The starting design was a nanobody directed at a nucleotidyltransferase family protein from Campylobacter sputorum, and it sat against a largely helical face of that target. Every structure and outcome described here was computed, and none was measured in an experiment.

Target sequence: MLTKDDILKYLSEIKPLLQKDGIKEIGLFESYAIGEEETNSDVDLVVFTEKEFLDRLKGIDCILYFENLREKISKDLNKPVDLVKVFQKKN

Starting nanobody: QVKLEESGGGLVQAGGSLRLSCAASERTVNSKAVAWFRQAPGAEREFVAVIFGYRGRTYYADSVKGRFTISRDNAKVTVYLQMNNLKREDTAVYFCAVVPGLGILTKPESYGYWGQGTQVTVSS

Folding the sequences together gives this model.
């Protein structure tokens, strides 16, 4: 059964690759984060971007980047994944 | 390498319809995202549409939204591009490709393998 520790280990392994793309941080929240997961629980992740992320990946490129990332993580964990994206502003 | 074969191209009058097929050699493609690109003479390959494996979400280039529909039939291990209300600017060789793990998915450089393509010619 997939656990919080399994997910955190996985996230630590992919984080360097994501940082090359301009992702500042990726974290776990909701059911898995608080230990209330069930067999069919979604894995809920939050992604924080670096300040200039949207300058480099605009429009559909940004949309497809995150959809592809969600697909990759879902396949790697063999679980449904939701990604919440928090874009940093230059202000 | 997973082999993809495009088919269904041809000559069609403007306003007409055509359905392209992208048949895969391995069932593992059913769990992978597949994209269509096209290349007009003298132009670079451009992104047309993508269908993702999980939950089947689809995305389209602005130039084809509302006219083209990407879909898949996992029993036949085939991805389709239904093209309606075709225009002369849709004339191109159409290619399908398996979406890579990471990269910018609208850039052909992100893709490692391409099929032979299928010619679509739209006459006035």
């Amino acid at each position: 059964m997939l656990t919080k520790d399994d997910i955190l280990k996985y996230l630590s392994e992919i984080k360097p690759l994501l940082q090359k793309d301009g992702i500042k941080e990726i974290g776990l929240f909701e059911s898995y984060a608080i230990g209330e997961e069930e067999t069919n629980s979604d894995v809920d992740l939050v992604v924080f971007t670096e300040k200039e992320f949207l300058d480099r990946l605009k429009g559909i490129d940004c949309i497809l980047y995150f959809e592809n990332l969600r697909e990759k993580i879902s396949k790697d964990l063999n679980k449904p994944v939701d990604l919440v994206k928090v874009f940093q502003k230059k202000n | 390498q997973v082999k993809l074969e495009e088919s269904g191209g041809g000559l069609v009058q403007a306003g007409g319809s055509l359905r392209l097929s992208c048949a895969a050699s391995e069932r593992t493609v059913n769990s992978k995202a597949v994209a269509w690109f096209r290349q007009a003479p003298g132009a670079e390959r451009e992104f047309v549409a993508v269908i993702f494996g999980y939950r089947g979400r689809t995305y389209y280039a602005d130039s084809v939204k509302g006219r083209f529909t990407i879909s898949r039939d996992n029993a036949k291990v085939t991805v389709y591009l239904q093209m309606n209300n075709l225009k002369r600017e849709d004339t191109a060789v159409y290619f399908c490709a398996v979406v890579p793990g990471l990269g910018i998915l609208t850039k052909p450089e992100s893709y490692g393998y391409w099929g032979q393509g299928t010619q679509v010619t739209v006459s006035s």

Residues are numbered sequentially along each chain, not by an antibody scheme. The nanobody's Phe47, Val50, Phe52, Tyr59 and Leu105 gathered around the target's Leu64. In CDR2, Arg57 and Tyr59 engaged the target's Glu67, while the backbone of Gly53 and Tyr54 hydrogen-bonded to Glu71. In CDR3, the backbone of Pro100 and Gly101 bonded to the target's Asn68, Leu102 rested on Leu17, Ile104 lay against Leu57 and Asp61, and Thr106 hydrogen-bonded to Asp61. This design was the first lead, and each variant was made from the current lead and compared with it.

## Variant 1: Y54M and R57G

Combining Y54M with R57G gave a far poorer predicted binder. The nanobody's Tyr54 had lain against the target's Glu71, and Arg57 had formed a salt bridge with Glu67. Methionine replaced a rigid ring with a flexible chain, and glycine removed the charged side chain entirely. The variant could not be placed reliably, and the two effects could not be separated.

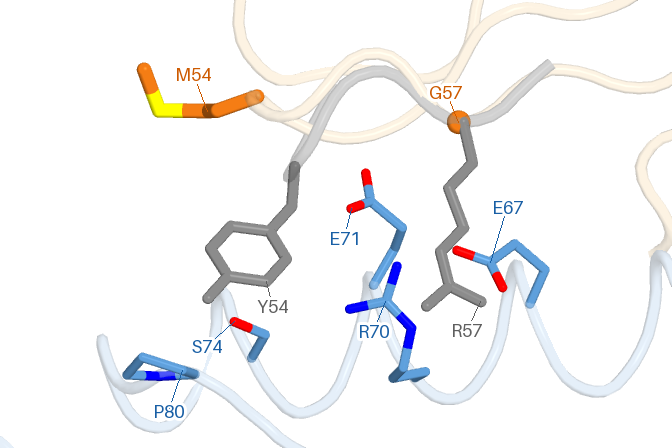
Y54M and R57G laid onto the earlier design's pose near the target's Glu67, Arg70 and Glu71, with old side chains gray, new ones orange and target residues blue. These views use one predicted model apiece and draw its polar contacts as dashes; the discussion ignores those that don't recur across predictions.

## Variant 2: G53T and G103R

The predicted binding became poorer with G53T and G103R. The nanobody's Gly53 had bonded to the target's Glu71 through its backbone, and Gly103 had only grazed Tyr65. Glycine permits tight spacing and unusual backbone angles, so either replacement might have disturbed its loop, but no dependable pose emerged to show which.

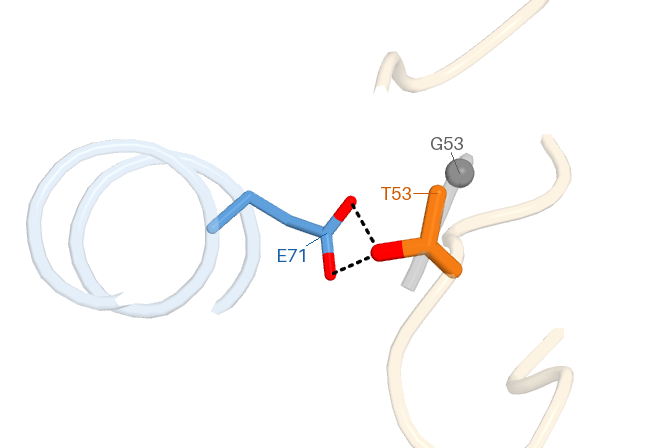
G53T beside the target's Glu71.

## Variant 3: R57L

R57L alone made a much poorer predicted binder, with no convincing placement on the target. Leucine could offer hydrophobic contact but could not reproduce the salt bridge to the target's Glu67. Arginine's charge and reach therefore seemed to outweigh its proximity to the target's positive Arg70. Losing this arginine might also have been enough to explain the first variant.

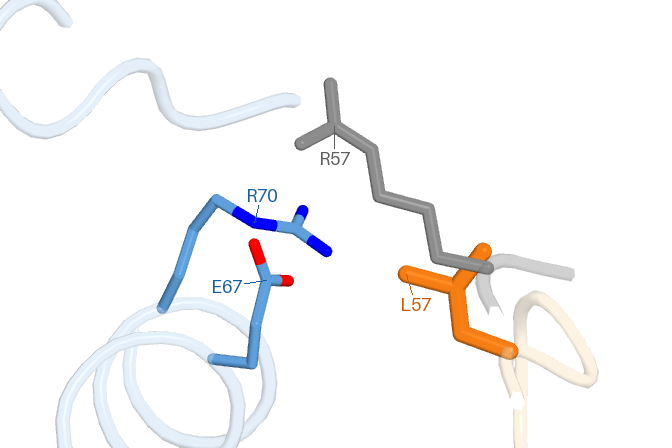
R57L near the target's Glu67 and Arg70.

## Variant 4: F52L and L105T

With F52L and L105T, the nanobody was a far poorer predicted binder. Its Phe52 had spanned the target's Leu64, Glu67, Asn68 and Glu71, while Leu105 had met Leu64 and Asn68. Both replacements were smaller, and threonine was also more polar. Together they probably thinned the hydrophobic cover over Leu64, although the pose was too uncertain to confirm this.

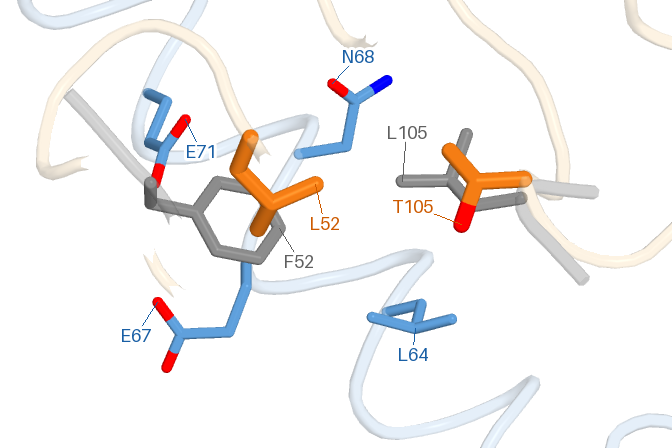
F52L and L105T with the target's Leu64, Glu67, Asn68 and Glu71.

## Variant 5: S31D

S31D, in CDR1, yielded a better predicted binder and became the current lead. Aspartate, like the serine before it, made only glancing contact with the target's Lys75, so no new contact explained the gain. A negative charge near the lysine may have helped, since electrostatic attraction does not require groups to touch.

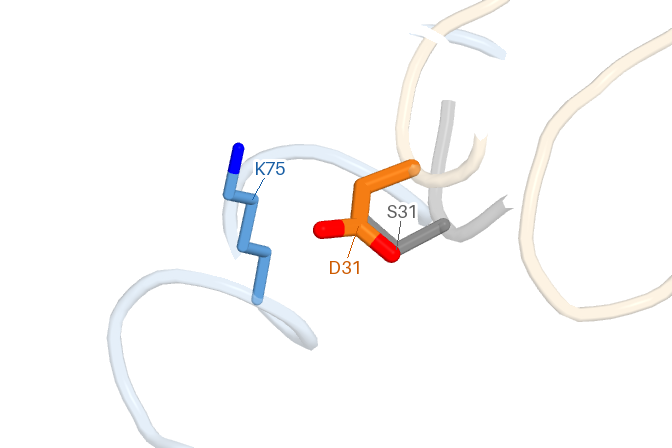
S31D near the target's Lys75.

## Variant 6: F52L and Y59S

Pairing F52L with Y59S produced a poorer predicted binder. The nanobody's Leu52 still reached the target's Glu67 and Glu71, but no longer Leu64 or Asn68. Ser59 touched Ile60 and Leu64, giving up tyrosine's contacts with Ile63 and Glu67, and Phe47 also lost its hold on Leu64. A new salt bridge from the nanobody's Asp31 to the target's Lys75 apparently could not repay the loss of two aromatic rings.

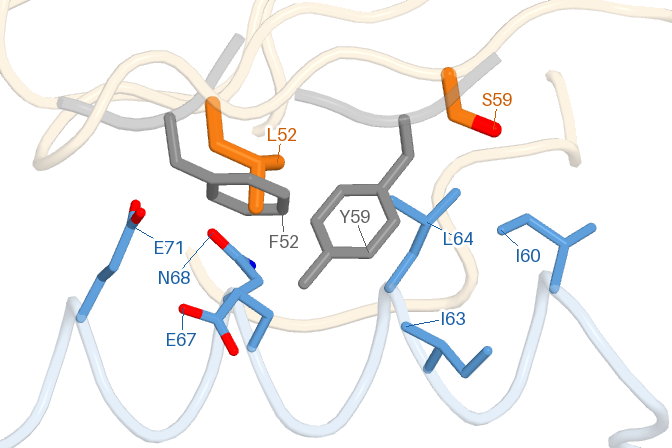
F52L and Y59S among the target's Ile60, Ile63, Leu64, Glu67, Asn68 and Glu71.

## Variant 7: F52H

A far poorer predicted binder resulted from F52H, and no trustworthy pose was found. Histidine retained a flat ring, but one smaller and more polar than phenylalanine's. The surface running from the target's Leu64 to Glu71 seemed to favor a broad nonpolar ring, despite its glutamates.

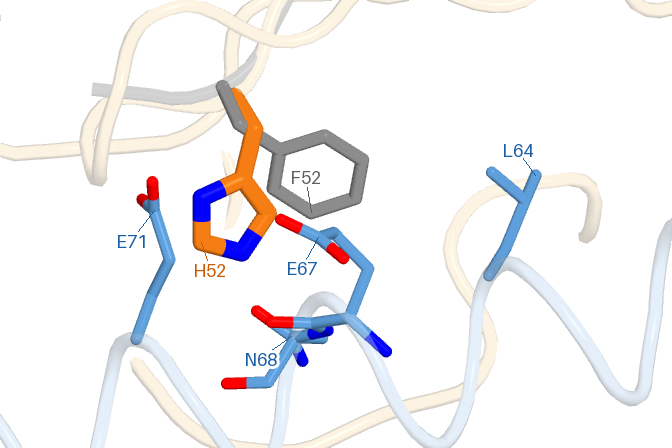
F52H laid onto the earlier design's pose beside the target's Leu64, Glu67, Asn68 and Glu71.

## Variant 8: R57K and Y59T

R57K together with Y59T left the nanobody a poorer predicted binder. Its Lys57 kept the salt bridge to the target's Glu67 and avoided the close approach to Arg70. Thr59, like serine earlier, met Ile60 and Leu64 but lost Ile63 and Glu67. The missing ring was thus a plausible cause, though lysine was not tested alone.

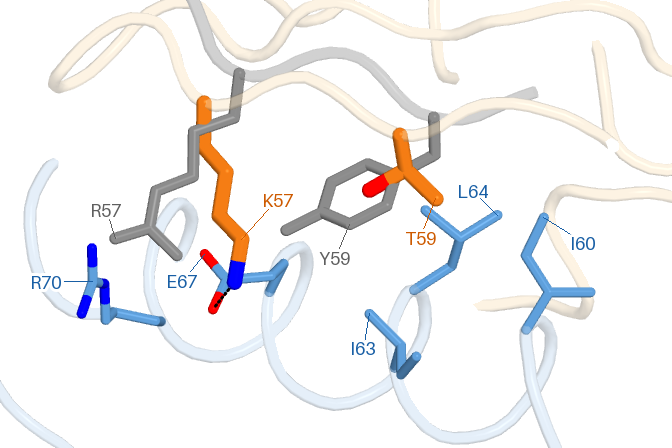
Y59T and R57K with the target's Ile60, Ile63, Leu64, Glu67 and Arg70.

## Variant 9: K32D and V50I

The variant carrying K32D and V50I was a better predicted binder, and both changes joined S31D in the current lead. The nanobody's Lys32 had sat at the fringe of the target's Lys75, whereas Asp32 formed a salt bridge with it. Ile50 kept valine's contact with the target's Leu64 while adding a carbon. Charge complementarity, fuller packing or both could have supplied the gain.

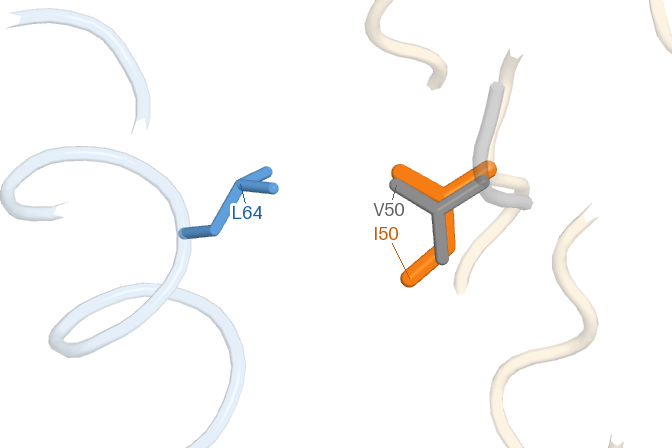
V50I against the target's Leu64.

## Variant 10: Y59F

Y59F made an essentially equal predicted binder and was not retained. Phenylalanine lay against the target's Ile63, Leu64 and Glu67 just as tyrosine had. Alongside the serine and threonine variants, this suggested that the ring did the useful work and the hydroxyl was dispensable.

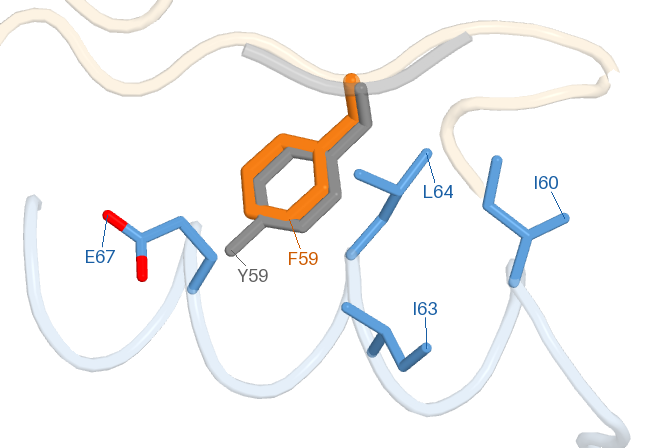
Y59F beside the target's Ile60, Ile63, Leu64 and Glu67.

## Variant 11: I104G

The I104G variant was a poorer predicted binder. Glycine scarcely reached the target's Leu57 and Asp61, which isoleucine had covered. Contacts also shifted elsewhere: the salt bridge to the target's Lys75 passed from Asp32 to Asp31, Tyr54 and Leu102 gained contacts, Phe47 left Leu64, and Gly53 lost its bond to Glu71. Isoleucine probably helped seat the whole nanobody as well as filling its own site.

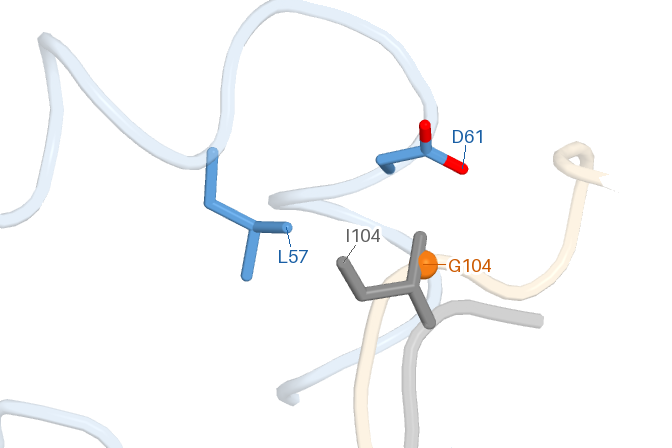
I104G near the target's Leu57 and Asp61.

## Variant 12: G53H

After G53H, the predicted binding was about unchanged, and the current lead stayed in place. Histidine preserved the backbone hydrogen bond to the target's Glu71, an interaction that needs no particular side chain, and the nanobody's Tyr59 gained a bond to Glu67. Glycine was evidently not required here, so the second variant had more likely suffered from threonine's branched shape or from G103R.

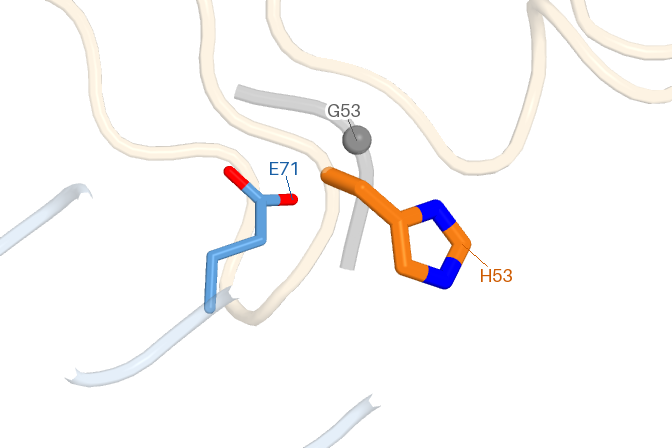
G53H beside the target's Glu71.

## Variant 13: F52L and R55Q

F52L and R55Q together gave a poorer predicted binder. The nanobody's Leu52 again missed the target's Leu64 and Asn68. Arg55 had lain against the like-charged Arg70 and bonded to Glu71 and the backbone of Val81, whereas Gln55 made only a hydrogen bond to Arg70. The contacts of Phe47 with Leu64, Tyr59 with Glu67 and Gly101 with Asn68 also disappeared. Any relief from charge repulsion seemed outweighed, though neither change could be blamed alone.

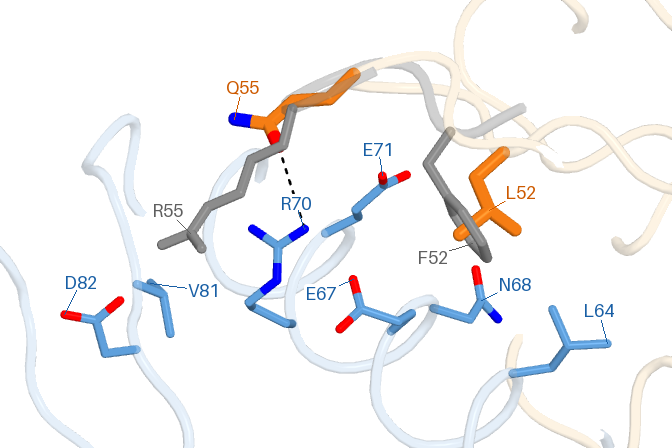
F52L and R55Q with the target's Leu64, Glu67, Asn68, Arg70, Glu71 and Val81.

## Variant 14: Y54I

Y54I made the nanobody a better predicted binder and was carried into the current lead. Tyrosine had by then been resting on the target's Ser74. Isoleucine kept the backbone bond to Glu71 and lay against Glu71 and Lys75, while the nanobody's Arg55 gained a salt bridge to Glu67. The compact side chain may have suited the nonpolar stems of the glutamate and lysine, letting the loop settle more favorably.

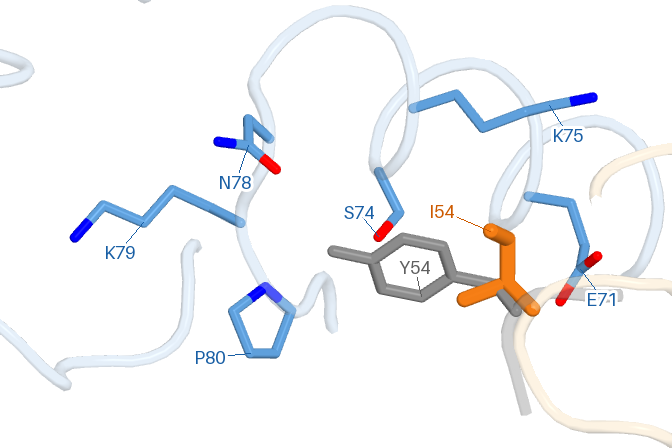
Y54I near the target's Glu71, Ser74 and Lys75.

## Variant 15: G103D

Introducing G103D gave a much poorer predicted binder that lacked a reliable pose. The nanobody's Gly103 had merely brushed the target's Tyr65 and Asn68, so lost contacts did not explain the result. Since the variant with arginine here had also fared poorly, the loop may have needed glycine's small size or backbone freedom.

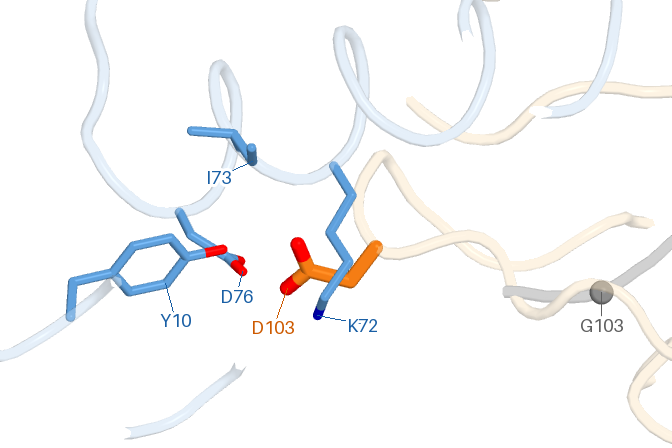
G103D laid onto the earlier design's pose, with the target's Tyr10, Lys72, Ile73 and Asp76.

## Variant 16: F52K

F52K produced a far poorer predicted binder. Lysine formed salt bridges with the target's Glu67 and Glu71 and still touched Leu64, but lost Asn68. The nanobody's Phe47 shifted from Leu64 to Ile60, Leu102 picked up Ile14, and both Gly53 and Ile54 lost their backbone bonds to Glu71. Charges are costly to strip of water, and the new pairs apparently could not replace the ring's fit.

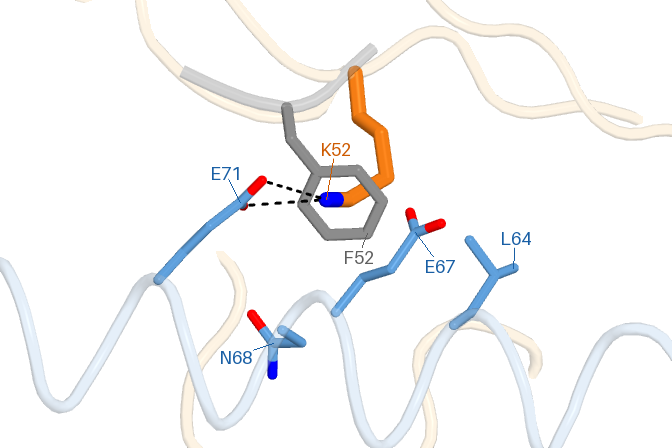
F52K among the target's Leu64, Glu67, Asn68 and Glu71.

## The resulting design

The best design was variant 14, carrying S31D, K32D, V50I and Y54I. It was a far better predicted binder than the starting nanobody, although its modelled interface was only moderately certain.

Final nanobody: QVKLEESGGGLVQAGGSLRLSCAASERTVNDDAVAWFRQAPGAEREFVAIIFGIRGRTYYADSVKGRFTISRDNAKVTVYLQMNNLKREDTAVYFCAVVPGLGILTKPESYGYWGQGTQVTVSS

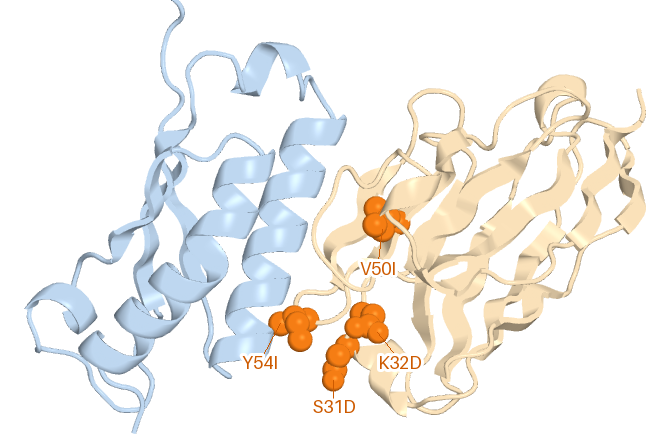
The final complex, with the target pale blue, the nanobody pale orange and side chains that differ from the start shown as orange spheres.

## What the target favored

The predictions favored hydrophobic cover around the target's Leu64, supplied by the nanobody's Phe47, Ile50, Phe52, Tyr59 and Leu105, with Ile104 extending it to Leu57. Phenylalanine was preferred at nanobody position 52, and either tyrosine or phenylalanine served at 59.

Around this center, they favored arginines at nanobody positions 55 and 57 near the target's Glu67, aspartates at 31 and 32 near Lys75, and isoleucine at 54 against Glu71 and Lys75. Backbone hydrogen bonds from CDR2 to Glu71 and from Gly101 to Asn68 completed the fit, along with Thr106 on Asp61.

The predictions argued against smaller or more polar residues in the nanobody's hydrophobic center, removing the positive charge at 57, stripping the side chain from 104, and replacing Gly103 with a charged residue. Added salt bridges were not favored when they came at the expense of the central packing.